Substitutions in a minibinder against a Bacillota glycosyltransferase domain

The target was a glycosyltransferase subfamily 4-like N-terminal domain-containing protein from Bacillota.

Target sequence: MRIGIDARPLISESPSGIGIYLLEILRNLERNENTTYILYTNEPIRNQDPVLTGFEKRVVHGKIGTFTICFGLDKALKADKIDEFWGTEHMLPLFAHGVKKVLTVHDLALLINPKWGSRKNAIMQNIFCRLSCKRADKIIAVSEATKKDVVSLLSIDANKITAILNGGVQRVYNSL

Starting binder sequence: DFEDELEEKTNKFLKALNKAYDEGEAIVGDDEEGMAELAEALYRAAERFVEYIDEEIDEHEAQ

Here is the predicted structure of the unmutated complex.
Amino acid sequence: MRIGIDARPLISESPSGIGIYLLEILRNLERNENTTYILYTNEPIRNQDPVLTGFEKRVVHGKIGTFTICFGLDKALKADKIDEFWGTEHMLPLFAHGVKKVLTVHDLALLINPKWGSRKNAIMQNIFCRLSCKRADKIIAVSEATKKDVVSLLSIDANKITAILNGGVQRVYNSL
Amino acid sequence: DFEDELEEKTNKFLKALNKAYDEGEAIVGDDEEGMAELAEALYRAAERFVEYIDEEIDEHEAQ
Repeated sequence: MRIGIDARPLISESPSGIGIYLLEILRNLERNENTTYILYTNEPIRNQDPVLTGFEKRVVHGKIGTFTICFGLDKALKADKIDEFWGTEHMLPLFAHGVKKVLTVHDLALLINPKWGSRKNAIMQNIFCRLSCKRADKIIAVSEATKKDVVSLLSIDANKITAILNGGVQRVYNSL
Repeated sequence: DFEDELEEKTNKFLKALNKAYDEGEAIVGDDEEGMAELAEALYRAAERFVEYIDEEIDEHEAQ
């Protein structure tokens, strides 16, 4: 099985909370001959954690820019024969047919509260997060509060959302 | 080719979506209810675009 992972949180050398979460999952992945993991980004990964030397990396260049995960990955995923894609930062490849899509949703308050960024950026990101949630085969919420927000704020069916509490790194991995 | 056509359509759509946001915000201003309606309308346009592209992909693959 070949699994694609949105590794955009690792483009920065100093990772955010999502990047730290992703590194912990990568450290704990069960590595076997039947499963290949490919890290997808739209820019080279600058994080220098030694675990990253063990992963195949794919930088997908295109004219789409910011929304490359949503709109620019379909050709690369097909060429890489990806069976399942894990969206780690609220976005999924919307046009990747035949690929099982699993989405992790983190705290939505930062996406819906424009206090920290432009109102336009917040609204645009919420649009594509909601589309990604609708396209997901499975959604992993990092808390029950996040699950409630995905249902109420994004109008997503609760039955495709699993909430995973602290220490749920292996449960997220097993859900792939 | 077909994939180049999809990329061109996607770029045109994203440009149109950004323009629609800017024009709508200029009309609505600080009206929170109006901005919520704008955001929902933009979401629905994006949803229809994605459905359109899915249909194009399905038709292409059936040939």

All structures and outcomes below were computed, and none was confirmed by experiment.

Once Val50 to Tyr was adopted in the starting design, which served as the initial reference, the binder was predicted to hold the target far more loosely. Val50, in the binder's second helix, had packed against target Phe95. The mutant had no reliable pose, so its contacts could not be read, but a large aromatic ring may not have fitted where the compact valine sat.

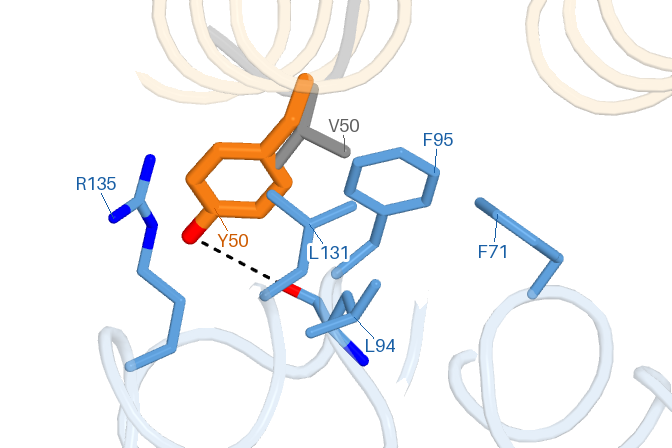
Val50 to Tyr near target Phe71, Leu94, Phe95, Leu131 and Arg135, with the old side chain in gray, the new one in orange and target residues in blue. Here and below, any dashes link polar atoms that lie close in one sampled model; the text follows the consensus of the predictions, so the two can differ.

Introduced together into the reference, Glu7 to Phe, Tyr21 to Gln and Glu25 to Gln produced a large predicted loss in binding. All three lay in the first helix. Glu7 had only grazed target Lys63, but Tyr21 had packed against target Lys120, Ile123 and Met124 and hydrogen-bonded to the Lys120 backbone, while Glu25 had formed a salt bridge with target Arg119. The mutant could not be placed with confidence. Losing the well-packed ring was a plausible cause, though it was not tested alone.

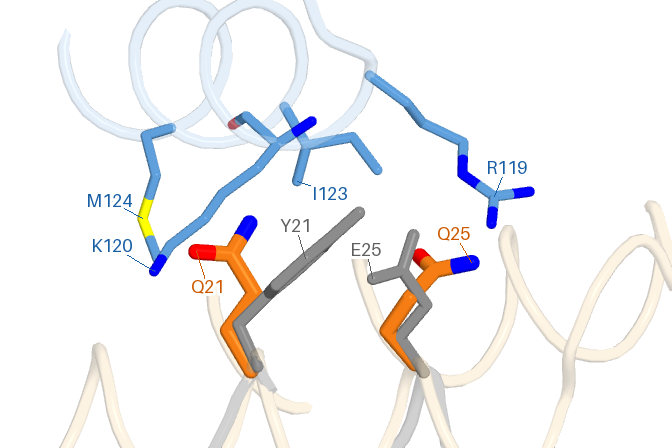
Tyr21 to Gln and Glu25 to Gln, laid onto the earlier design's pose, with target Arg119, Lys120, Ile123 and Met124.

Under Asn18 to Glu, in the first helix, predicted affinity went down. The asparagine had hydrogen-bonded to target Lys120. The glutamate merely rested against that lysine and formed no salt bridge, so the mutant apparently gave up a hydrogen bond without its new charge finding a partner.

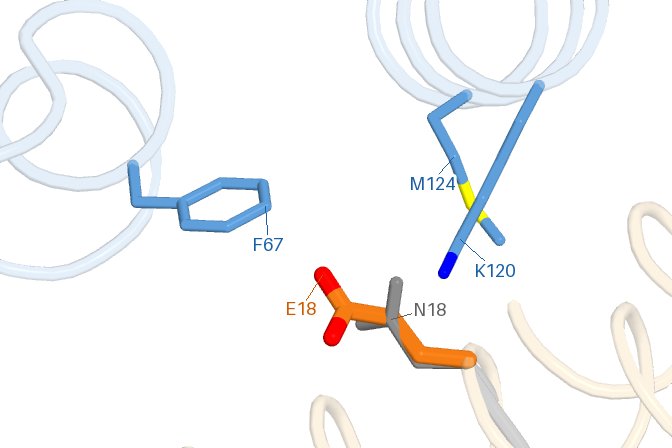
Asn18 to Glu with target Phe67, Lys120 and Met124.

For Glu3 to Lys, Glu7 to Leu and Asp54 to Ala, the computed change in binding was a large decrease. Near the binder's N-terminus, Glu3 had lain against target Lys75 and Glu7 had brushed target Lys63, while Asp54 in the second helix had paired with target Arg135. No dependable pose emerged. Removing three acids from beside basic residues, and replacing one with a positive charge, probably spoiled the electrostatic match.

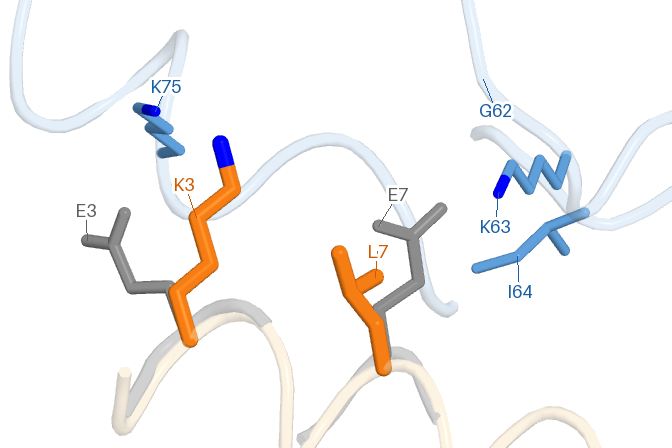
Glu3 to Lys and Glu7 to Leu, laid onto the earlier design's pose, with target Gly62, Lys63, Ile64 and Lys75.

Grafting Asn18 to Tyr onto the reference improved its predicted grip on the target. The hydrogen bond to target Lys120 gave way to packing against target Phe67, Lys120 and Met124, and binder Leu14 also reached Phe67. The ring seemed to cover a hydrophobic patch that neither asparagine nor glutamate had engaged, more than repaying the lost bond. This mutant became the reference.

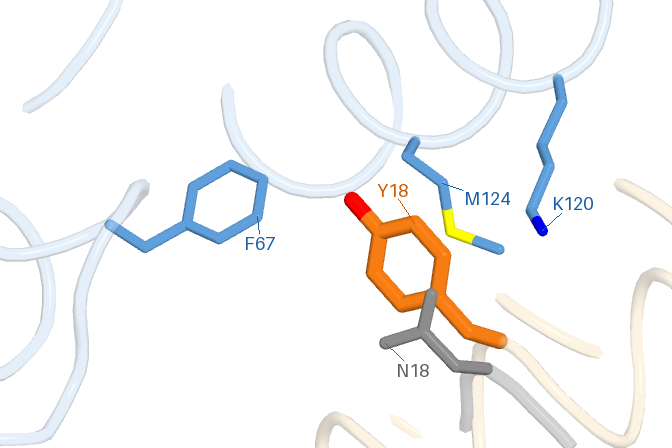
Asn18 to Tyr with target Phe67, Lys120 and Met124.

With Glu7 to Gln, Glu25 to Asp and Leu42 to Tyr adopted, the binder was expected to bind much more loosely. Position 7 went from no steady contact to grazing target Phe71 and Gly72, Asp25 kept the salt bridge to target Arg119 without the packing, and Tyr42 stayed as marginal to the interface as the leucine had been. The pose shifted, however, and binder Leu14, Leu17 and Ile57 lost target Phe67, Phe128 and Phe95, respectively. That lost packing likely mattered, but the shift could not be traced to one substitution.

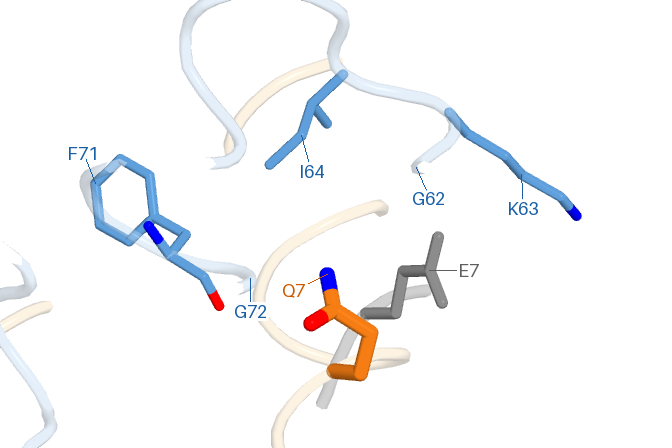
Glu7 to Gln with target Gly62, Lys63, Ile64, Phe71 and Gly72.

Placed in the second helix of the reference, Ala39 to Leu produced a loss in predicted binding. Both side chains packed against target Ile123, so the added bulk gained no new partner. Binder Tyr18 acquired a hydrogen bond to target Asn121, while Glu25 lost its salt bridge to target Arg119. Leucine may have been too long for the space, although the contacts did not settle this.

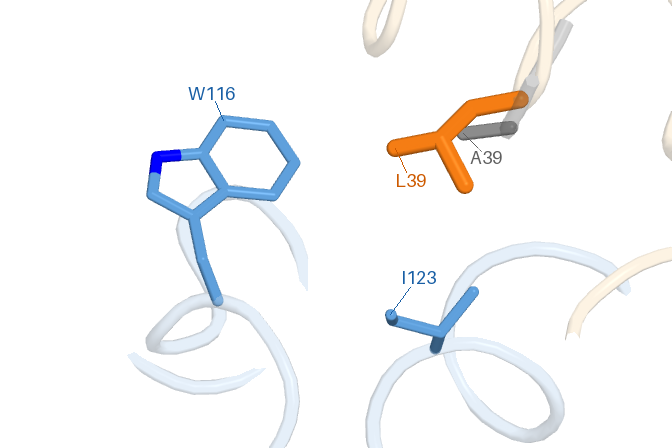
Ala39 to Leu with target Trp116 and Ile123.

Under Asn11 to Asp, Glu56 to Leu and Asp58 to Ala, modelled affinity went up. Asn11, in the first helix, had made no steady contact, whereas the aspartate packed against target Lys63 and Ile64, where an acid might be favored by the lysine's charge. Position 56 stayed off the interface, and position 58 lost a faint touch on target His97. Elsewhere, binder Leu14 packed against target Ile64 and both Phe49 and Val50 reached target Phe71, while Glu47 left target Leu131. The gain could not be divided among the substitutions, and all three were carried forward in the new reference.

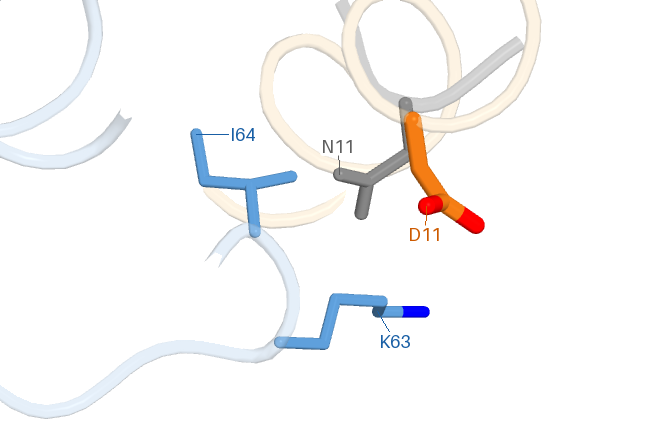
Asn11 to Asp with target Lys63 and Ile64.

For Ala39 to Val, the predicted change in binding was negligible, and the reference was kept. Alanine now only skimmed target Ile123 and Ile127, and valine packed against Ile123, but binder Glu25 lost its hold on target Arg119. The changes may have cancelled. Since that salt bridge had also vanished with leucine, its loss alone seemed not to explain leucine's poorer result.

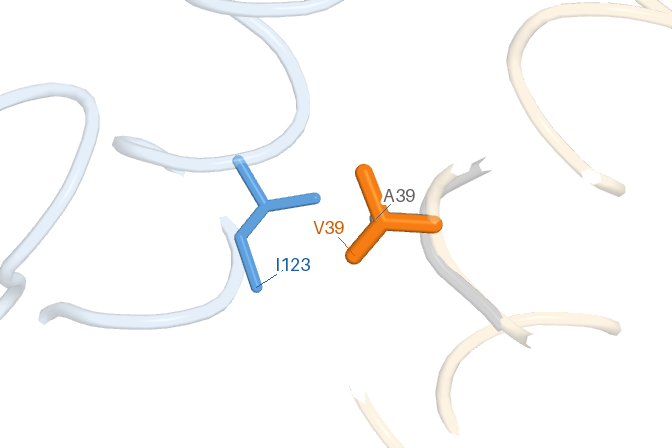
Ala39 to Val with target Ile123.

Grafting Tyr18 to Asn, Ala39 to Thr and Tyr43 to Asn onto the reference loosened its predicted grip. Asn18 recovered the hydrogen bond to target Lys120 but gave up Phe67 and Met124, and Thr39 packed against target Ile123. Tyr43, in the second helix, had lain across target Ile127, Arg130 and Leu131, whereas asparagine hardly reached the first two. New salt bridges from binder Glu47 to target Arg130 and Lys134 apparently did not make up for the two rings, in keeping with the earlier advantage of tyrosine at position 18.

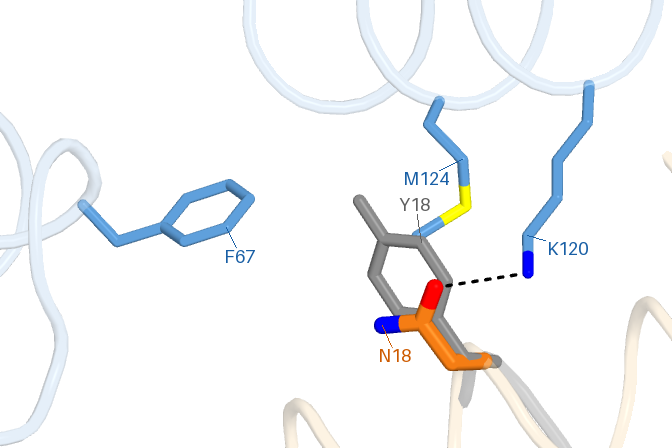
Tyr18 to Asn with target Phe67, Lys120 and Met124.

Once Asp11 to Glu, Glu25 to Gly and Tyr43 to Ile were adopted, the binder was predicted to bind far more loosely. Glu11 kept target Ile64 but not Lys63, and Ile43 kept target Ile127 and Arg130 but not Leu131. Gly25 offered nothing to target Arg119, which also lost binder Met35. Binder Glu47 picked up target Leu131 and Lys134, yet the interface had thinned at all three substituted sites, and glycine may also have destabilized the first helix.

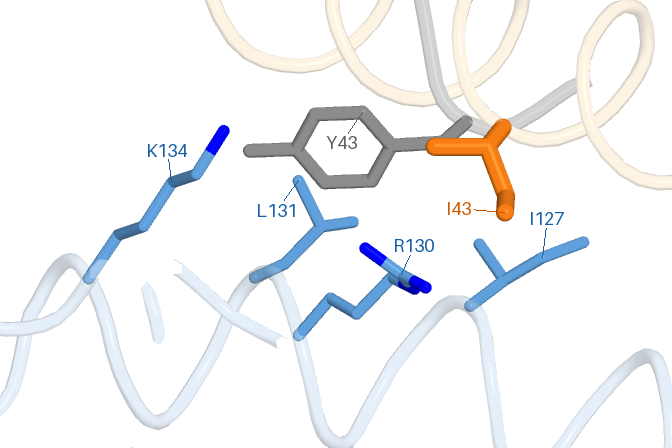
Tyr43 to Ile with target Ile127, Arg130, Leu131 and Lys134.

Brought into the reference, Asp22 to Asn, Glu40 to Val and Ala46 to Ile produced a steep loss in predicted binding. The salt bridge from position 22 to target Lys120 became a hydrogen bond, and that from position 40 to target Arg130 disappeared. Ile46 packed against target Ile127 and Phe128, where alanine had made only light contact with the target, but the pose moved and binder Glu7 came off target Lys63. The lost charge pairs, crowding at position 46, or both could have been responsible.

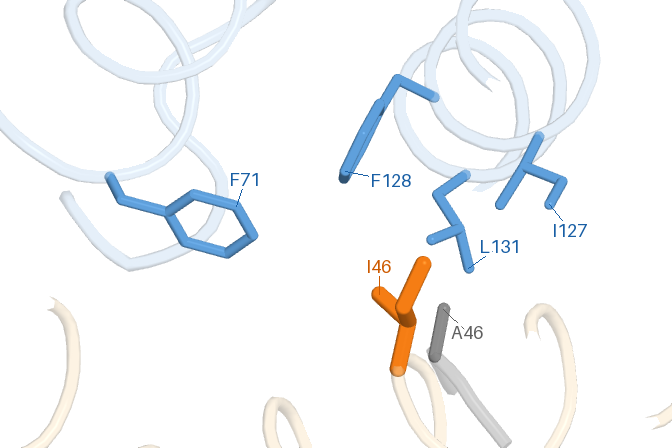
Ala46 to Ile with target Phe71, Ile127, Phe128 and Leu131.

Under Glu3 to Gln, Tyr21 to Phe and Tyr43 to Ser, predicted affinity fell. Phe21 preserved the packing on target Lys120, Ile123 and Met124 but lacked the hydrogen bond that tyrosine made to target Arg119 in this reference. Ser43 scarcely reached target Ile127 and Arg130, and Gln3 only skimmed target Phe71 and Lys75. Binder Glu7 and Asp11 also lost target Lys63 and Ile64, respectively. Replacing Tyr43 had again accompanied a loss, though always alongside other substitutions.

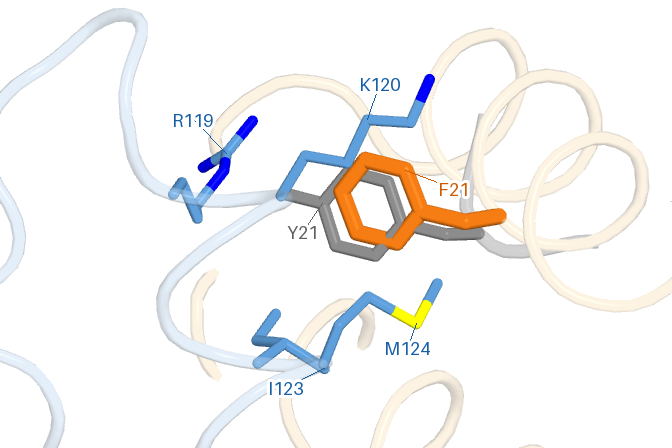
Tyr21 to Phe with target Arg119, Lys120, Ile123 and Met124.

For Glu8 to Pro, Glu25 to Gln and Ile53 to Leu, the computed change in binding was essentially none, and the reference stayed. Positions 8 and 25 lost their salt bridges to target Lys63 and Arg119, and the backbone of Gly29, in the binder's loop, also let go of Arg119. Leu53, in the second helix, kept isoleucine's contact with target Phe95 and added Phe71. Either those polar contacts contributed little or the extra hydrophobic packing offset them.

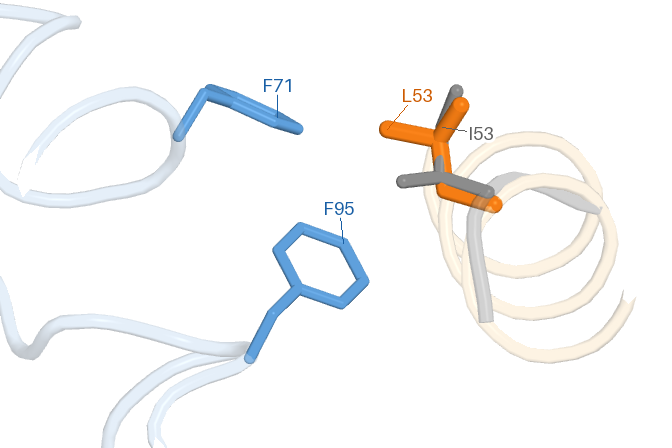
Ile53 to Leu with target Phe71 and Phe95.

Grafting Ile53 to Gln onto the reference greatly loosened its modelled grip. Glutamine still lay against target Phe95, while binder Asp11 lost target Ile64 at a distance. The contacts changed too little to explain so large a drop. Since leucine had been tolerated in the preceding mutant, the likely reason was chemical, a polar amide being a poor replacement for hydrocarbon against a phenyl ring.

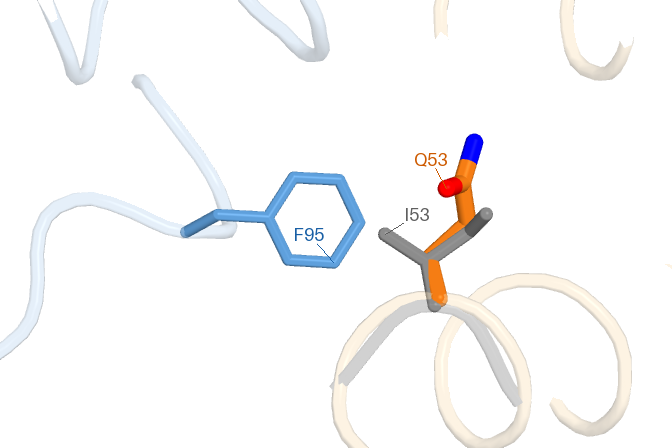
Ile53 to Gln with target Phe95.

With Leu14 to Met, Tyr18 to Val and Asp54 to Trp in place, the binder was expected to bind much more weakly. Met14 exchanged target Ile64 for Phe71 while keeping Phe67 and Phe128. Val18 lost target Phe67 and only grazed Lys120 and Met124. Trp54 packed against target Leu94, Phe95, His97 and Arg135 and hydrogen-bonded to the Leu94 backbone, but gave up aspartate's salt bridge to Arg135 and hydrogen bond to His97. Its broad contact, together with new salt bridges near the binder's N-terminus, seemingly could not replace what had been removed.

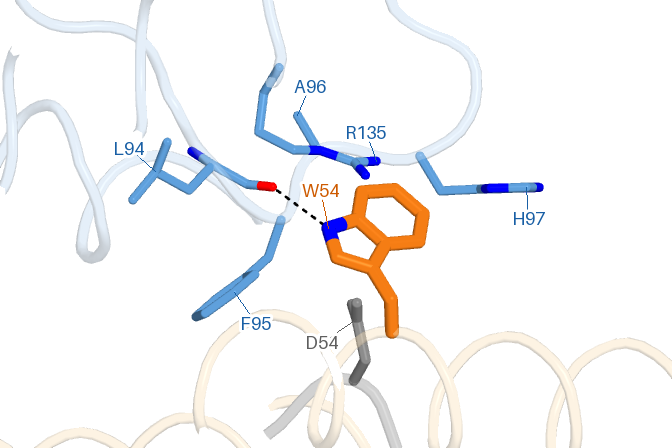
Asp54 to Trp with target Leu94, Phe95, Ala96, His97 and Arg135.

Introduced into the reference, Val50 to Glu produced a large loss in predicted binding. Valine had by now nestled among target Phe71, Phe95 and Leu131. Glutamate kept Phe95 and formed a salt bridge with target Arg135 but left the other two, and new polar contacts from binder Tyr21, Tyr43 and Glu47 did not rescue it. Taken with the tyrosine result, this suggested a site suited to a compact, nonpolar side chain.

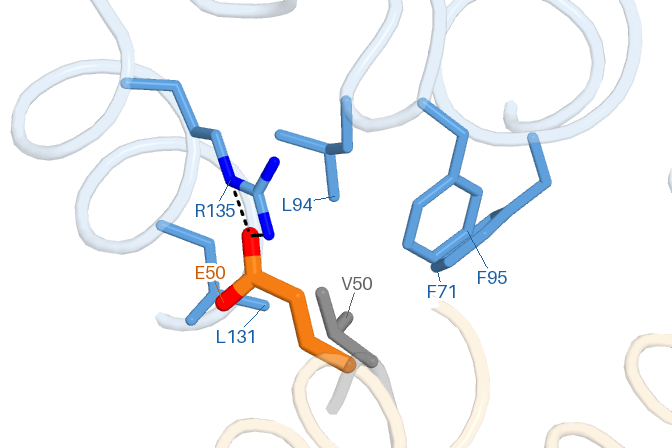
Val50 to Glu with target Phe71, Leu94, Phe95, Leu131 and Arg135.

Under Glu7 to Met, Gly29 to Ser and Ala39 to Pro, predicted affinity dropped sharply. Glu7 had packed against target Gly62 and Lys63 and hydrogen-bonded to the Lys63 backbone, and Gly29 had bonded to target Arg119 through its own backbone. Neither replacement made a steady contact. Pro39 packed against target Ile123, but the pose shifted, and binder Asp11 and Leu14 both lost target Ile64. Proline may have distorted the second helix, or serine the loop, though neither was tested separately.

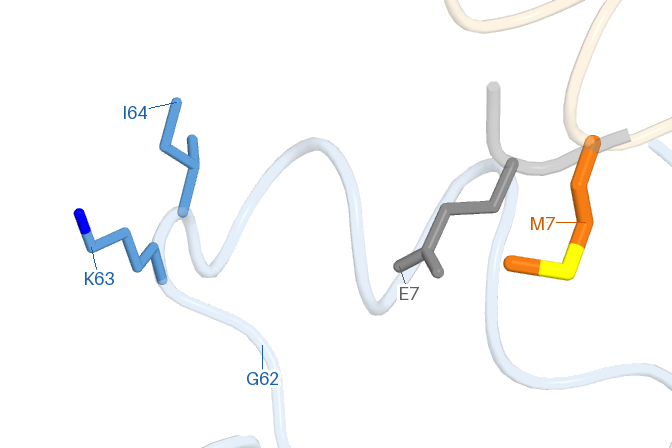
Glu7 to Met with target Gly62, Lys63 and Ile64.

For Glu25 to His, the predicted change in binding was a decrease. Histidine made no steady contact where glutamate had packed and paired with target Arg119. Binder Glu32 took over the salt bridge and Asp30 reached target Trp116, but Gly29 lost Arg119, and binder Leu17 and Phe49 lost target Phe128 and Phe71, respectively. Because the mutants carrying Val39 or Gln25 had shed Glu25's salt bridge without net cost, the lost hydrophobic packing may have mattered more.

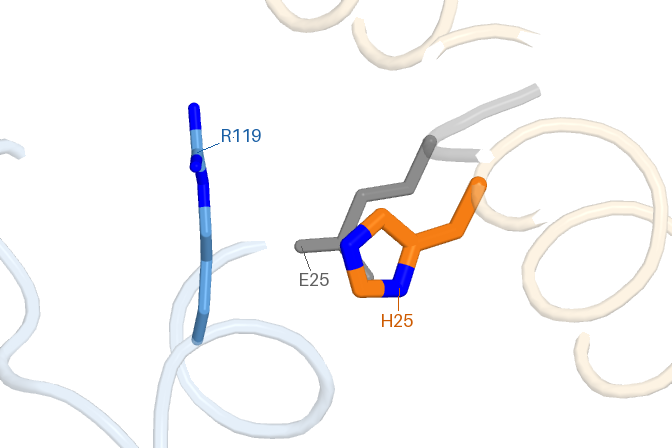
Glu25 to His with target Arg119.

The best design overall carried Asn11 to Asp, Asn18 to Tyr, Glu56 to Leu and Asp58 to Ala. It had a confidently modelled interface and was predicted to bind far better than the starting design.

Final binder sequence: DFEDELEEKTDKFLKALYKAYDEGEAIVGDDEEGMAELAEALYRAAERFVEYIDELIAEHEAQ

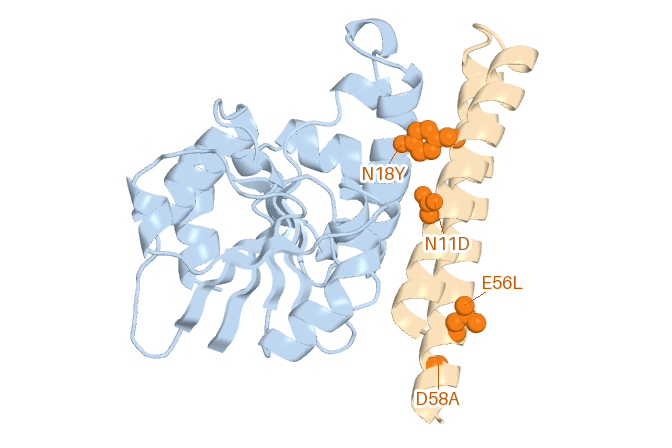
The whole final complex, with the target in pale blue, the binder in pale orange and the side chains that differ from the start as orange spheres.

Overall, the predictions favored two helices covering the target's hydrophobic surface. The clearest preferences, from single substitutions, were for tyrosine at binder position 18 against target Phe67, Lys120 and Met124, compact valine at 50 among target Phe71, Phe95 and Leu131, and a nonpolar side chain at 53 against Phe95, with leucine apparently able to stand in for isoleucine. Binder Leu14 and Leu17 supplied packing around target Phe128. Combined substitutions gave less direct support for tyrosine at 21 against target Ile123 and Met124 and at 43 against target Ile127 and Leu131.

Around this core, the predictions favored acids facing the target's basic residues: binder Glu7 and Asp11 near Lys63, Asp22 at Lys120, Glu40 at Arg130 and Asp54 at Arg135, although none was tested alone. Glu25 at target Arg119 was preferred to histidine, but its salt bridge was not always needed. The predictions disfavored polar or charged side chains at binder positions 50 and 53, a large ring at 50, leucine in place of alanine or valine at 39, and new salt bridges gained at the expense of hydrophobic packing.